# Designing a minibinder for ribosomal protein mL53

The target is large ribosomal subunit protein mL53 from Thalassiosirophycidae.

Target sequence: MPLKVTKDMSSHLIKYIRTVDISFNPFDMRTRSARELLRQINVDRYRRANPKLKIKTNILSTPHAPSVKFAFVDGTDKNFDSKEFLADEMLMDVWRTAMKMDDDFELEGKNVEDM

Starting minibinder: MEKYLEVFEIYVYDEEDKKNYKVYVLFEADEDYSAILFARIEGIDIYVYAQIDTEDYDEDEIDEIKELLIKKIKKLIKKILKKLRNQ

Every structure and binding outcome here is predicted by computation, not measured.

1. The first variant combines E28S, A39E and Y47F, and is a poorer predicted binder than the starting design. Originally, binder Glu28 forms a salt bridge with target Arg35, Ala39 grazes target Phe27, and Tyr47 lies against target Pro26, Phe27, Ile59 and Ser61. The variant cannot be placed reliably on the target, so there are no new contacts to compare. Losing the salt bridge may matter, but no single swap can be blamed. The starting design stays.

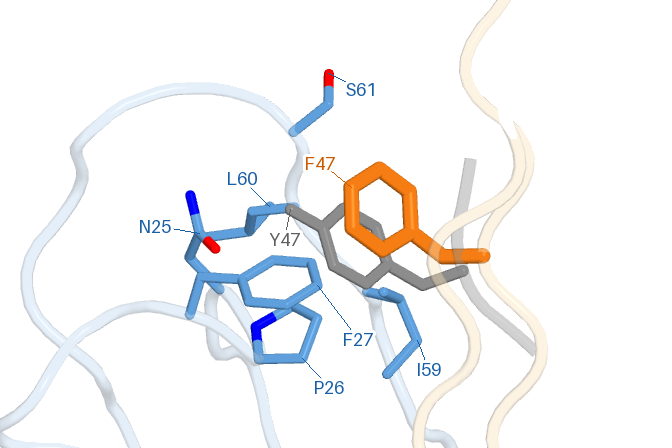
Y47F near target Pro26, Phe27, Ile59 and Ser61, with the old side chain in gray, the new one in orange and target residues in blue. Dashes in these pictures mark polar contacts in a single prediction; the text follows the consensus of the predictions, so the two can differ.

2. F38Y, in the binder's third strand, gives a better predicted binder. The phenylalanine sits against target Phe24, Pro26, Phe27, Arg35 and Leu38, and tyrosine keeps all of these but Leu38. Nearby, binder Glu28 settles against target Arg35 and no longer sits close to the like-charged Glu36. Tyrosine may suit this spot by preserving an aromatic ring for the greasy patch while adding a polar tip, although no new hydrogen bond appears. F38Y is carried forward.

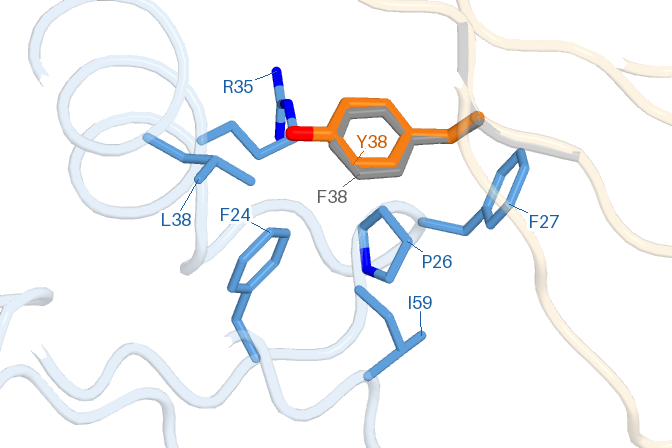
F38Y with target Phe24, Pro26, Phe27, Arg35, Leu38 and Ile59.

3. Pairing Y49F with D53L, both in the fourth strand, leaves predicted binding about the same. Binder Phe49 gives up the tyrosine's hydrogen bond to target Thr57 but still rests on Thr57 and Ile59. Binder Leu53 removes a negative charge beside target Asp44 and bonds to that residue backbone to backbone. Unless the swaps offset each other, neither the hydroxyl nor the charge matters much. Neither swap is kept.

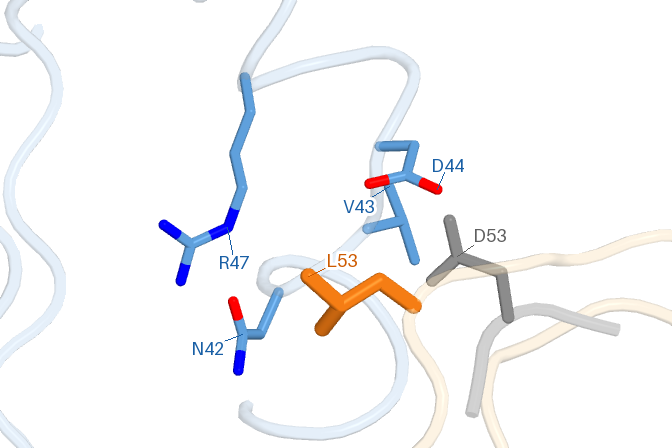
D53L beside target Asn42, Val43, Asp44 and Arg47.

4. With D45P and Y49W, the design becomes a better predicted binder. Binder loop position 45 only brushes target Ser61, before and after. At binder position 49, tryptophan loses the hydrogen bond to target Thr57 but reaches Leu38 as well as Thr57 and Ile59. A broader ring covering more nonpolar surface is a plausible reason for the gain, though proline could also help by stiffening its loop. Both swaps join the best design so far.

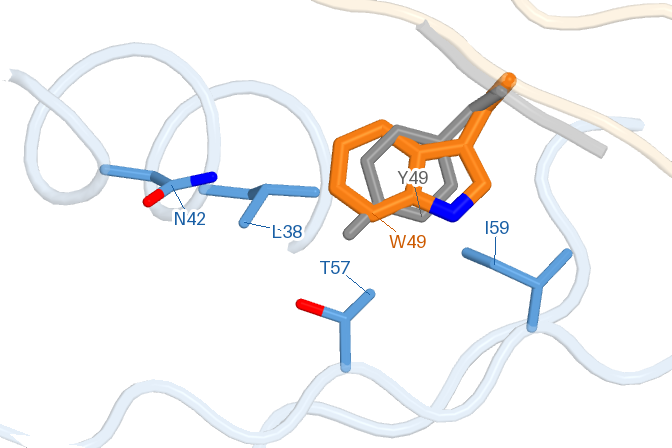
Y49W with target Leu38, Asn42, Thr57 and Ile59.

5. I46E makes neither a better nor a poorer predicted binder. This binder loop position has no lasting contact with the target as either isoleucine or glutamate, which is probably why such a sharp change in chemistry goes unnoticed. Ile46 stays.

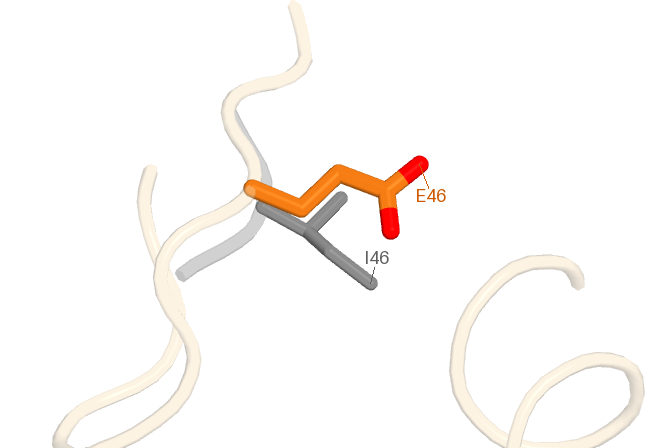
I46E, with no target residue close enough to draw.

6. Y38F and W49Y together restore two original residues, and the result is a poorer predicted binder. Binder Phe38 regains target Leu38, and Tyr49 recovers its hydrogen bond to target Thr57, while binder Glu28 loses its packing against target Arg35. The recovered contacts are evidently not enough. Since the binder still has Pro45, the comparison supports Tyr38 and Trp49 as a pair without dividing the credit, and both remain.

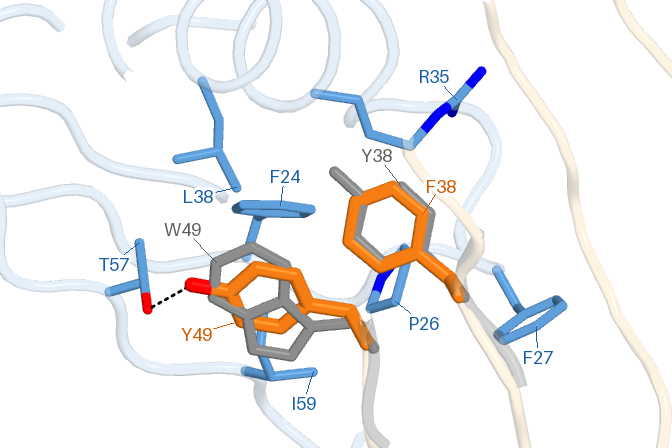
Y38F and W49Y with target Phe24, Pro26, Phe27, Arg35, Leu38, Thr57 and Ile59.

7. The D53N variant is a comparable predicted binder to the best design so far. Binder Asp53 has mixed surroundings, with a like charge in target Asp44 and a salt bridge to target Arg47. Asparagine removes both the repulsion and the attraction while keeping the hydrogen bond to the Asp44 backbone, so the effects may cancel. The swap is set aside.

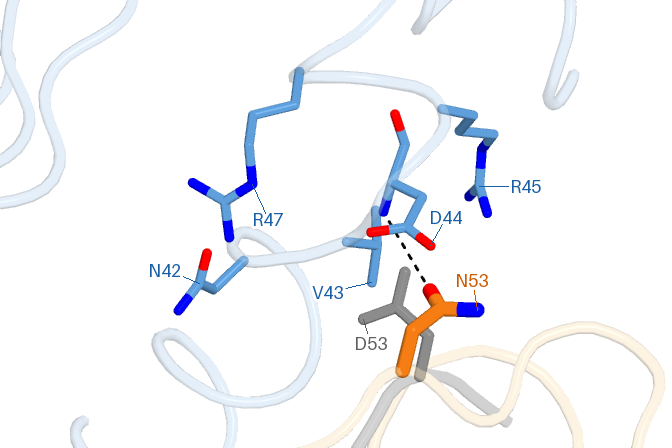
D53N among target Asn42, Val43, Asp44, Arg45 and Arg47.

8. Predicted binding also holds level with D32Y. In this binder loop, aspartate only skims target Lys7, whereas tyrosine lies against it. Extra contact with a flexible lysine seems to be worth little, and the binder keeps Asp32.

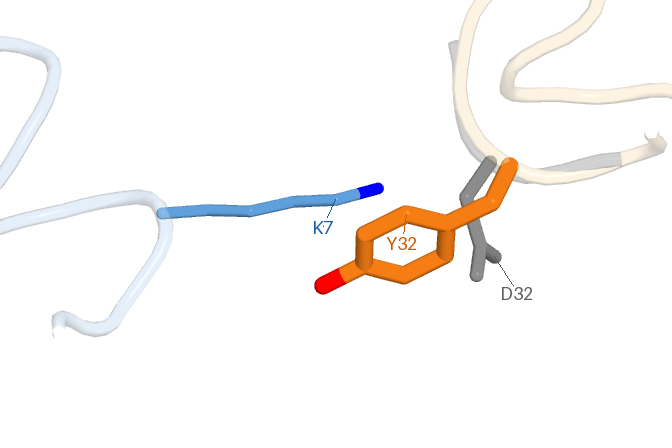
D32Y next to target Lys7.

9. S34D, in the third strand, produces a far poorer predicted binder. Binder Ser34 hydrogen-bonds to the backbone of target Arg39, and with aspartate there no dependable complex emerges. A small hydroxyl can donate a hydrogen bond at close quarters, while a larger, charged carboxylate cannot, which may explain the drop even with an arginine nearby. Ser34 is retained.

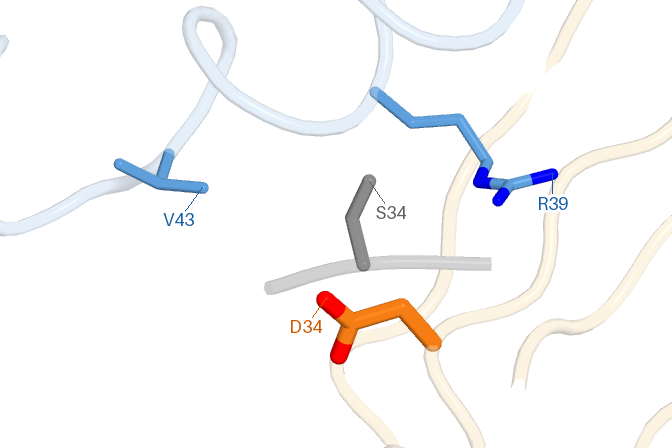
S34D with target Arg39 and Val43.

10. A variant carrying L26Y, A29I and R40F is a much poorer predicted binder. Beforehand, binder Leu26 and Arg40 both lean on target Phe27, and Ala29 lightly touches target Arg39. Afterward, the binder's position is too uncertain to read contacts from. Additional aromatic rings might crowd the space around target Phe27, but the effects cannot be separated. All three swaps are dropped.

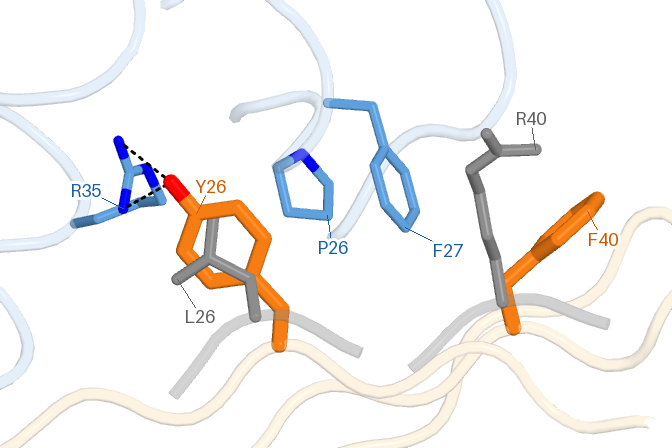
L26Y and R40F near target Pro26, Phe27 and Arg35.

11. L5K, A29V and I44V add up to a better predicted binder. Their own contacts do not explain why: binder Lys5 brings a like charge near target Arg35, Val29 is as marginal to target Arg39 as alanine was, and loop position 44 stays off the interface. Elsewhere, binder Glu28 gains packing and a salt bridge with target Arg39, Lys3 is no longer close to that arginine, and the backbone of Pro45 hydrogen-bonds to target Ser61. The benefit may therefore come from a small adjustment in how the binder sits. All three swaps are carried forward.

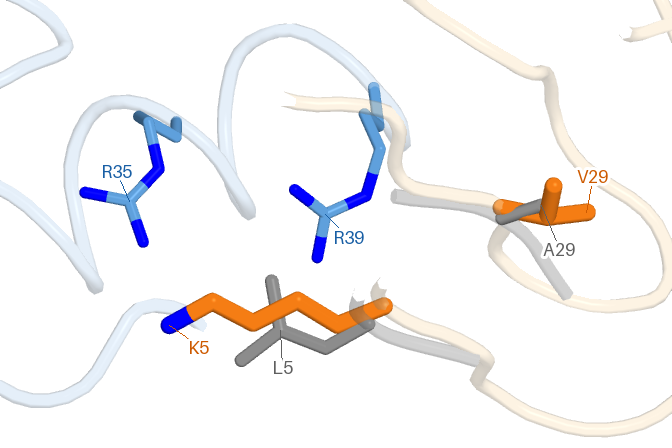
L5K and A29V with target Arg35 and Arg39.

12. D17E yields an essentially equal predicted binder. The swap lengthens an acidic side chain in a binder loop, and neither version engages the target consistently. The best design so far is unchanged.

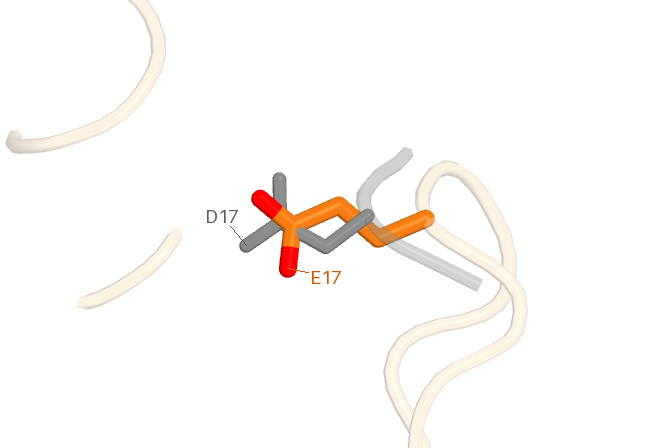
D17E, with no target residue near enough to show.

13. After L26V, in the second strand, the design is a far poorer predicted binder. Binder Leu26 spans target Phe27 and Arg35, but the shorter valine reaches only Phe27. The losses spread: binder Tyr38 leaves target Phe27, Trp49 leaves target Leu38, and Pro45 loses its backbone bond to target Ser61. Leucine's length and shape appear to help seat the whole sheet, so Leu26 stays.

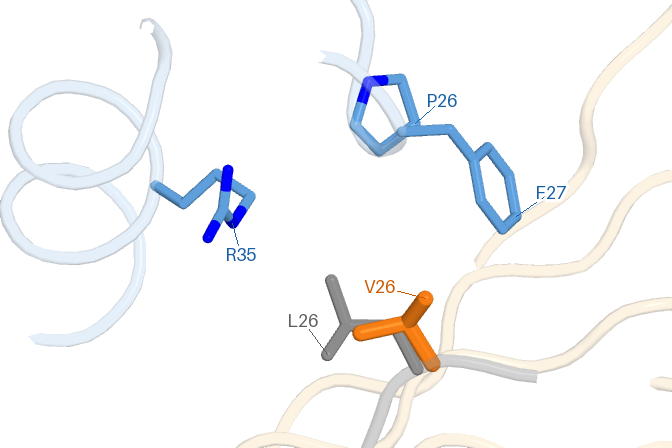
L26V beside target Pro26, Phe27 and Arg35.

14. W49H makes a poorer predicted binder. Histidine still meets target Thr57 and Ile59 but misses Leu38, which tryptophan covers. Because this swap comes alone, it shows that binder Trp49 matters in its own right, probably because a large hydrophobic ring suits this patch better than a small polar one. Tryptophan is kept.

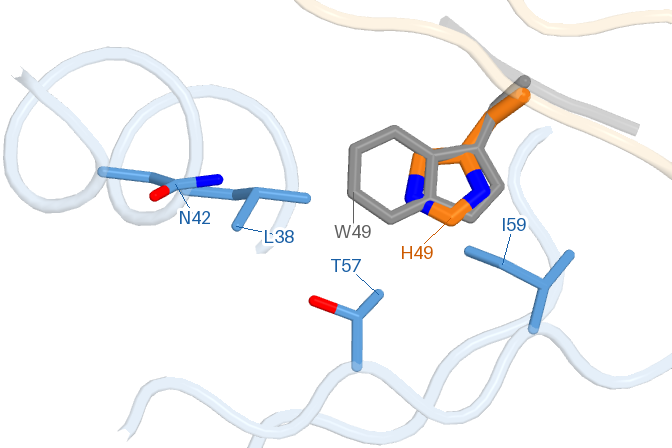
W49H with target Leu38, Asn42, Thr57 and Ile59.

15. Combining V29W, D32E and D53M also gives a poorer predicted binder. Despite its bulk, binder Trp29 makes only glancing contact with target Arg39, as valine did. Binder Glu32 loses the salt bridge that Asp32 now makes with target Lys7. Binder Met53 stays against target Val43 and Asp44 but loses the salt bridge to Arg47 and the hydrogen bond to the Asp44 backbone, a link that the tolerated leucine and asparagine both kept in some form. Any of these changes could contribute, and none is adopted.

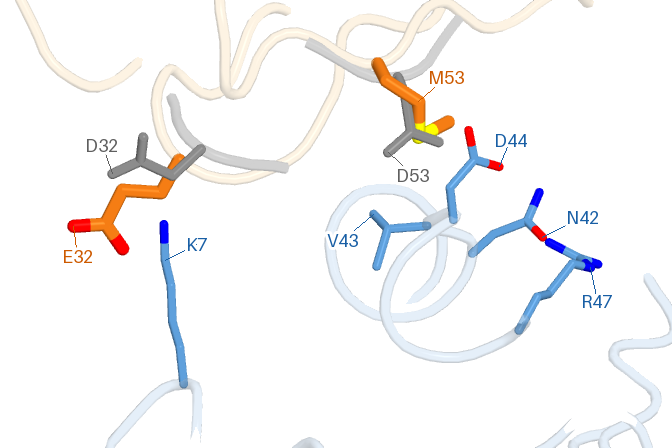
D53M and D32E with target Lys7, Asn42, Val43, Asp44 and Arg47.

16. The variant with D30S, D32L and Y47S is a far poorer predicted binder. Binder Ser30 offers target Arg39 a hydrogen bond in place of a salt bridge, and Leu32 loses touch with target Lys7. Binder Tyr47 had covered target Pro26, Phe27, Ile59, Leu60 and Ser61, whereas serine makes only a backbone hydrogen bond to Ser61. Removing charge pairs and aromatic packing together probably accounts for the fall, in unknown shares. The swaps are discarded.

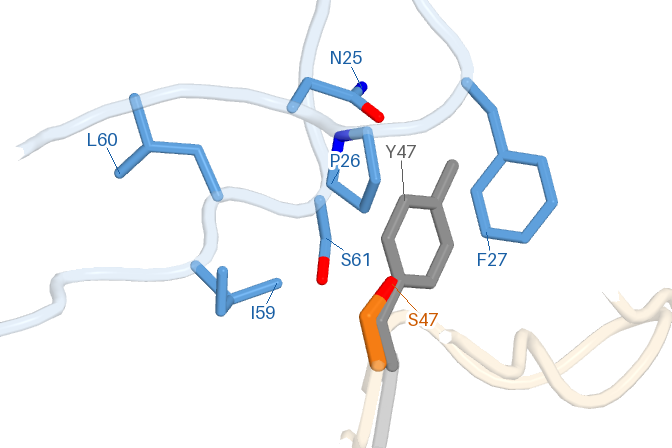
Y47S near target Pro26, Phe27, Ile59, Leu60 and Ser61.

17. V48P gives a far better predicted binder. Neither valine nor proline has a steady target contact, and the other changes are losses: binder Tyr47 leaves target Ile59, and Glu55 loses a salt bridge to target Arg45. The contacts thus do not explain the gain. One possibility is that proline, which restricts the backbone, holds the binder loop between Tyr47 and Trp49 in a favorable shape. V48P is carried forward.

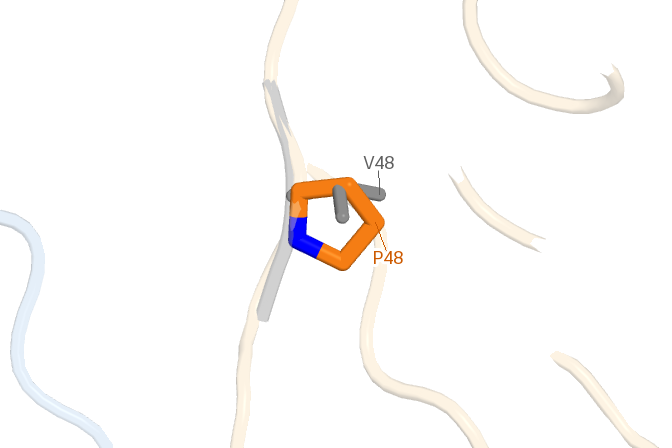
V48P, with no target residue within drawing distance.

18. With D32N, the design is a much poorer predicted binder. In the best design so far, the backbone of binder Asp32 hydrogen-bonds to target Arg45. Asparagine lacks that bond and merely brushes target Lys7, while neighboring binder Tyr33 loses contact with target Val43. Tyrosine was tolerated at position 32 earlier, so a fixed need for negative charge is unlikely. The loop may have become more sensitive as the design changed around it. Asp32 stays.

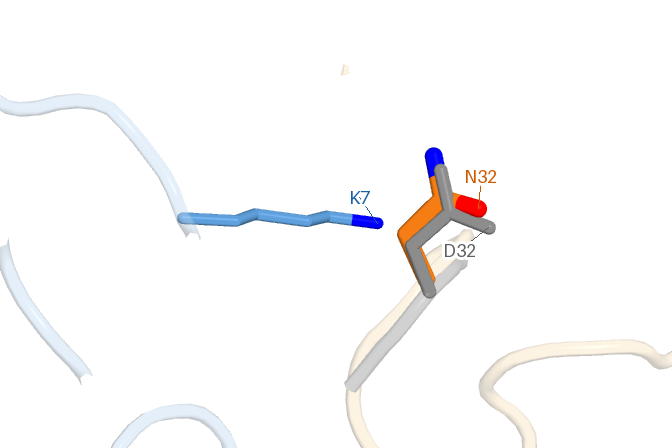
D32N next to target Lys7.

The best design overall is variant 17, which carries L5K, A29V, F38Y, I44V, D45P, V48P and Y49W. It is a far better predicted binder than the starting design, and its interface is modelled with confidence.

Final sequence: MEKYKEVFEIYVYDEEDKKNYKVYVLFEVDEDYSAILYARIEGVPIYPWAQIDTEDYDEDEIDEIKELLIKKIKKLIKKILKKLRNQ

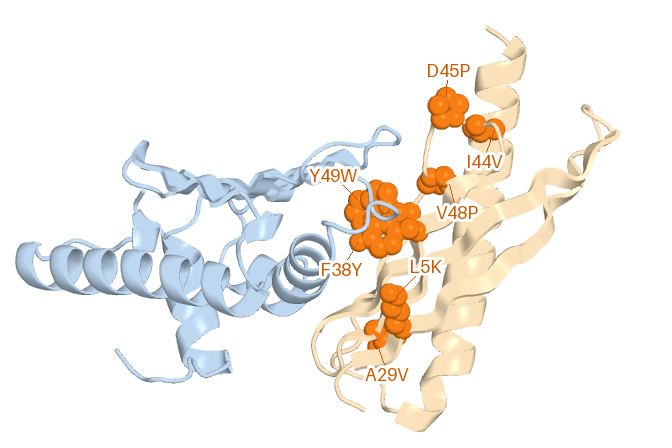
The whole final complex, with the target in pale blue, the binder in pale orange and side chains that differ from the start as orange spheres.

Against mL53, the predictions favor a sheet that lays well-fitted hydrophobic side chains over target Phe24, Pro26, Phe27, Leu38 and Ile59. On the binder, that means leucine at 26, tyrosine at 38 and tryptophan at 49, each supported by a single swap. Binder Tyr47 also appears valuable, though it was changed only alongside other residues. Proline is strongly favored at binder position 48, even without a target contact of its own.

Around that core, the favored design sets binder Glu28 against target Arg35 and Arg39, binder Asp30 against Arg39, and the small Ser34 against the Arg39 backbone. The evidence for those two acids comes from combined swaps. In the final setting, binder position 32 prefers aspartate to asparagine, while position 53 seems flexible as long as it keeps a hydrogen bond with the backbone of target Asp44.

The predictions disfavor shortening binder Leu26, shrinking Trp49 to histidine, putting aspartate at 34, or stripping away salt bridges and aromatic packing together. They show no gain from the swaps at binder positions 17 and 46, which lie off the interface.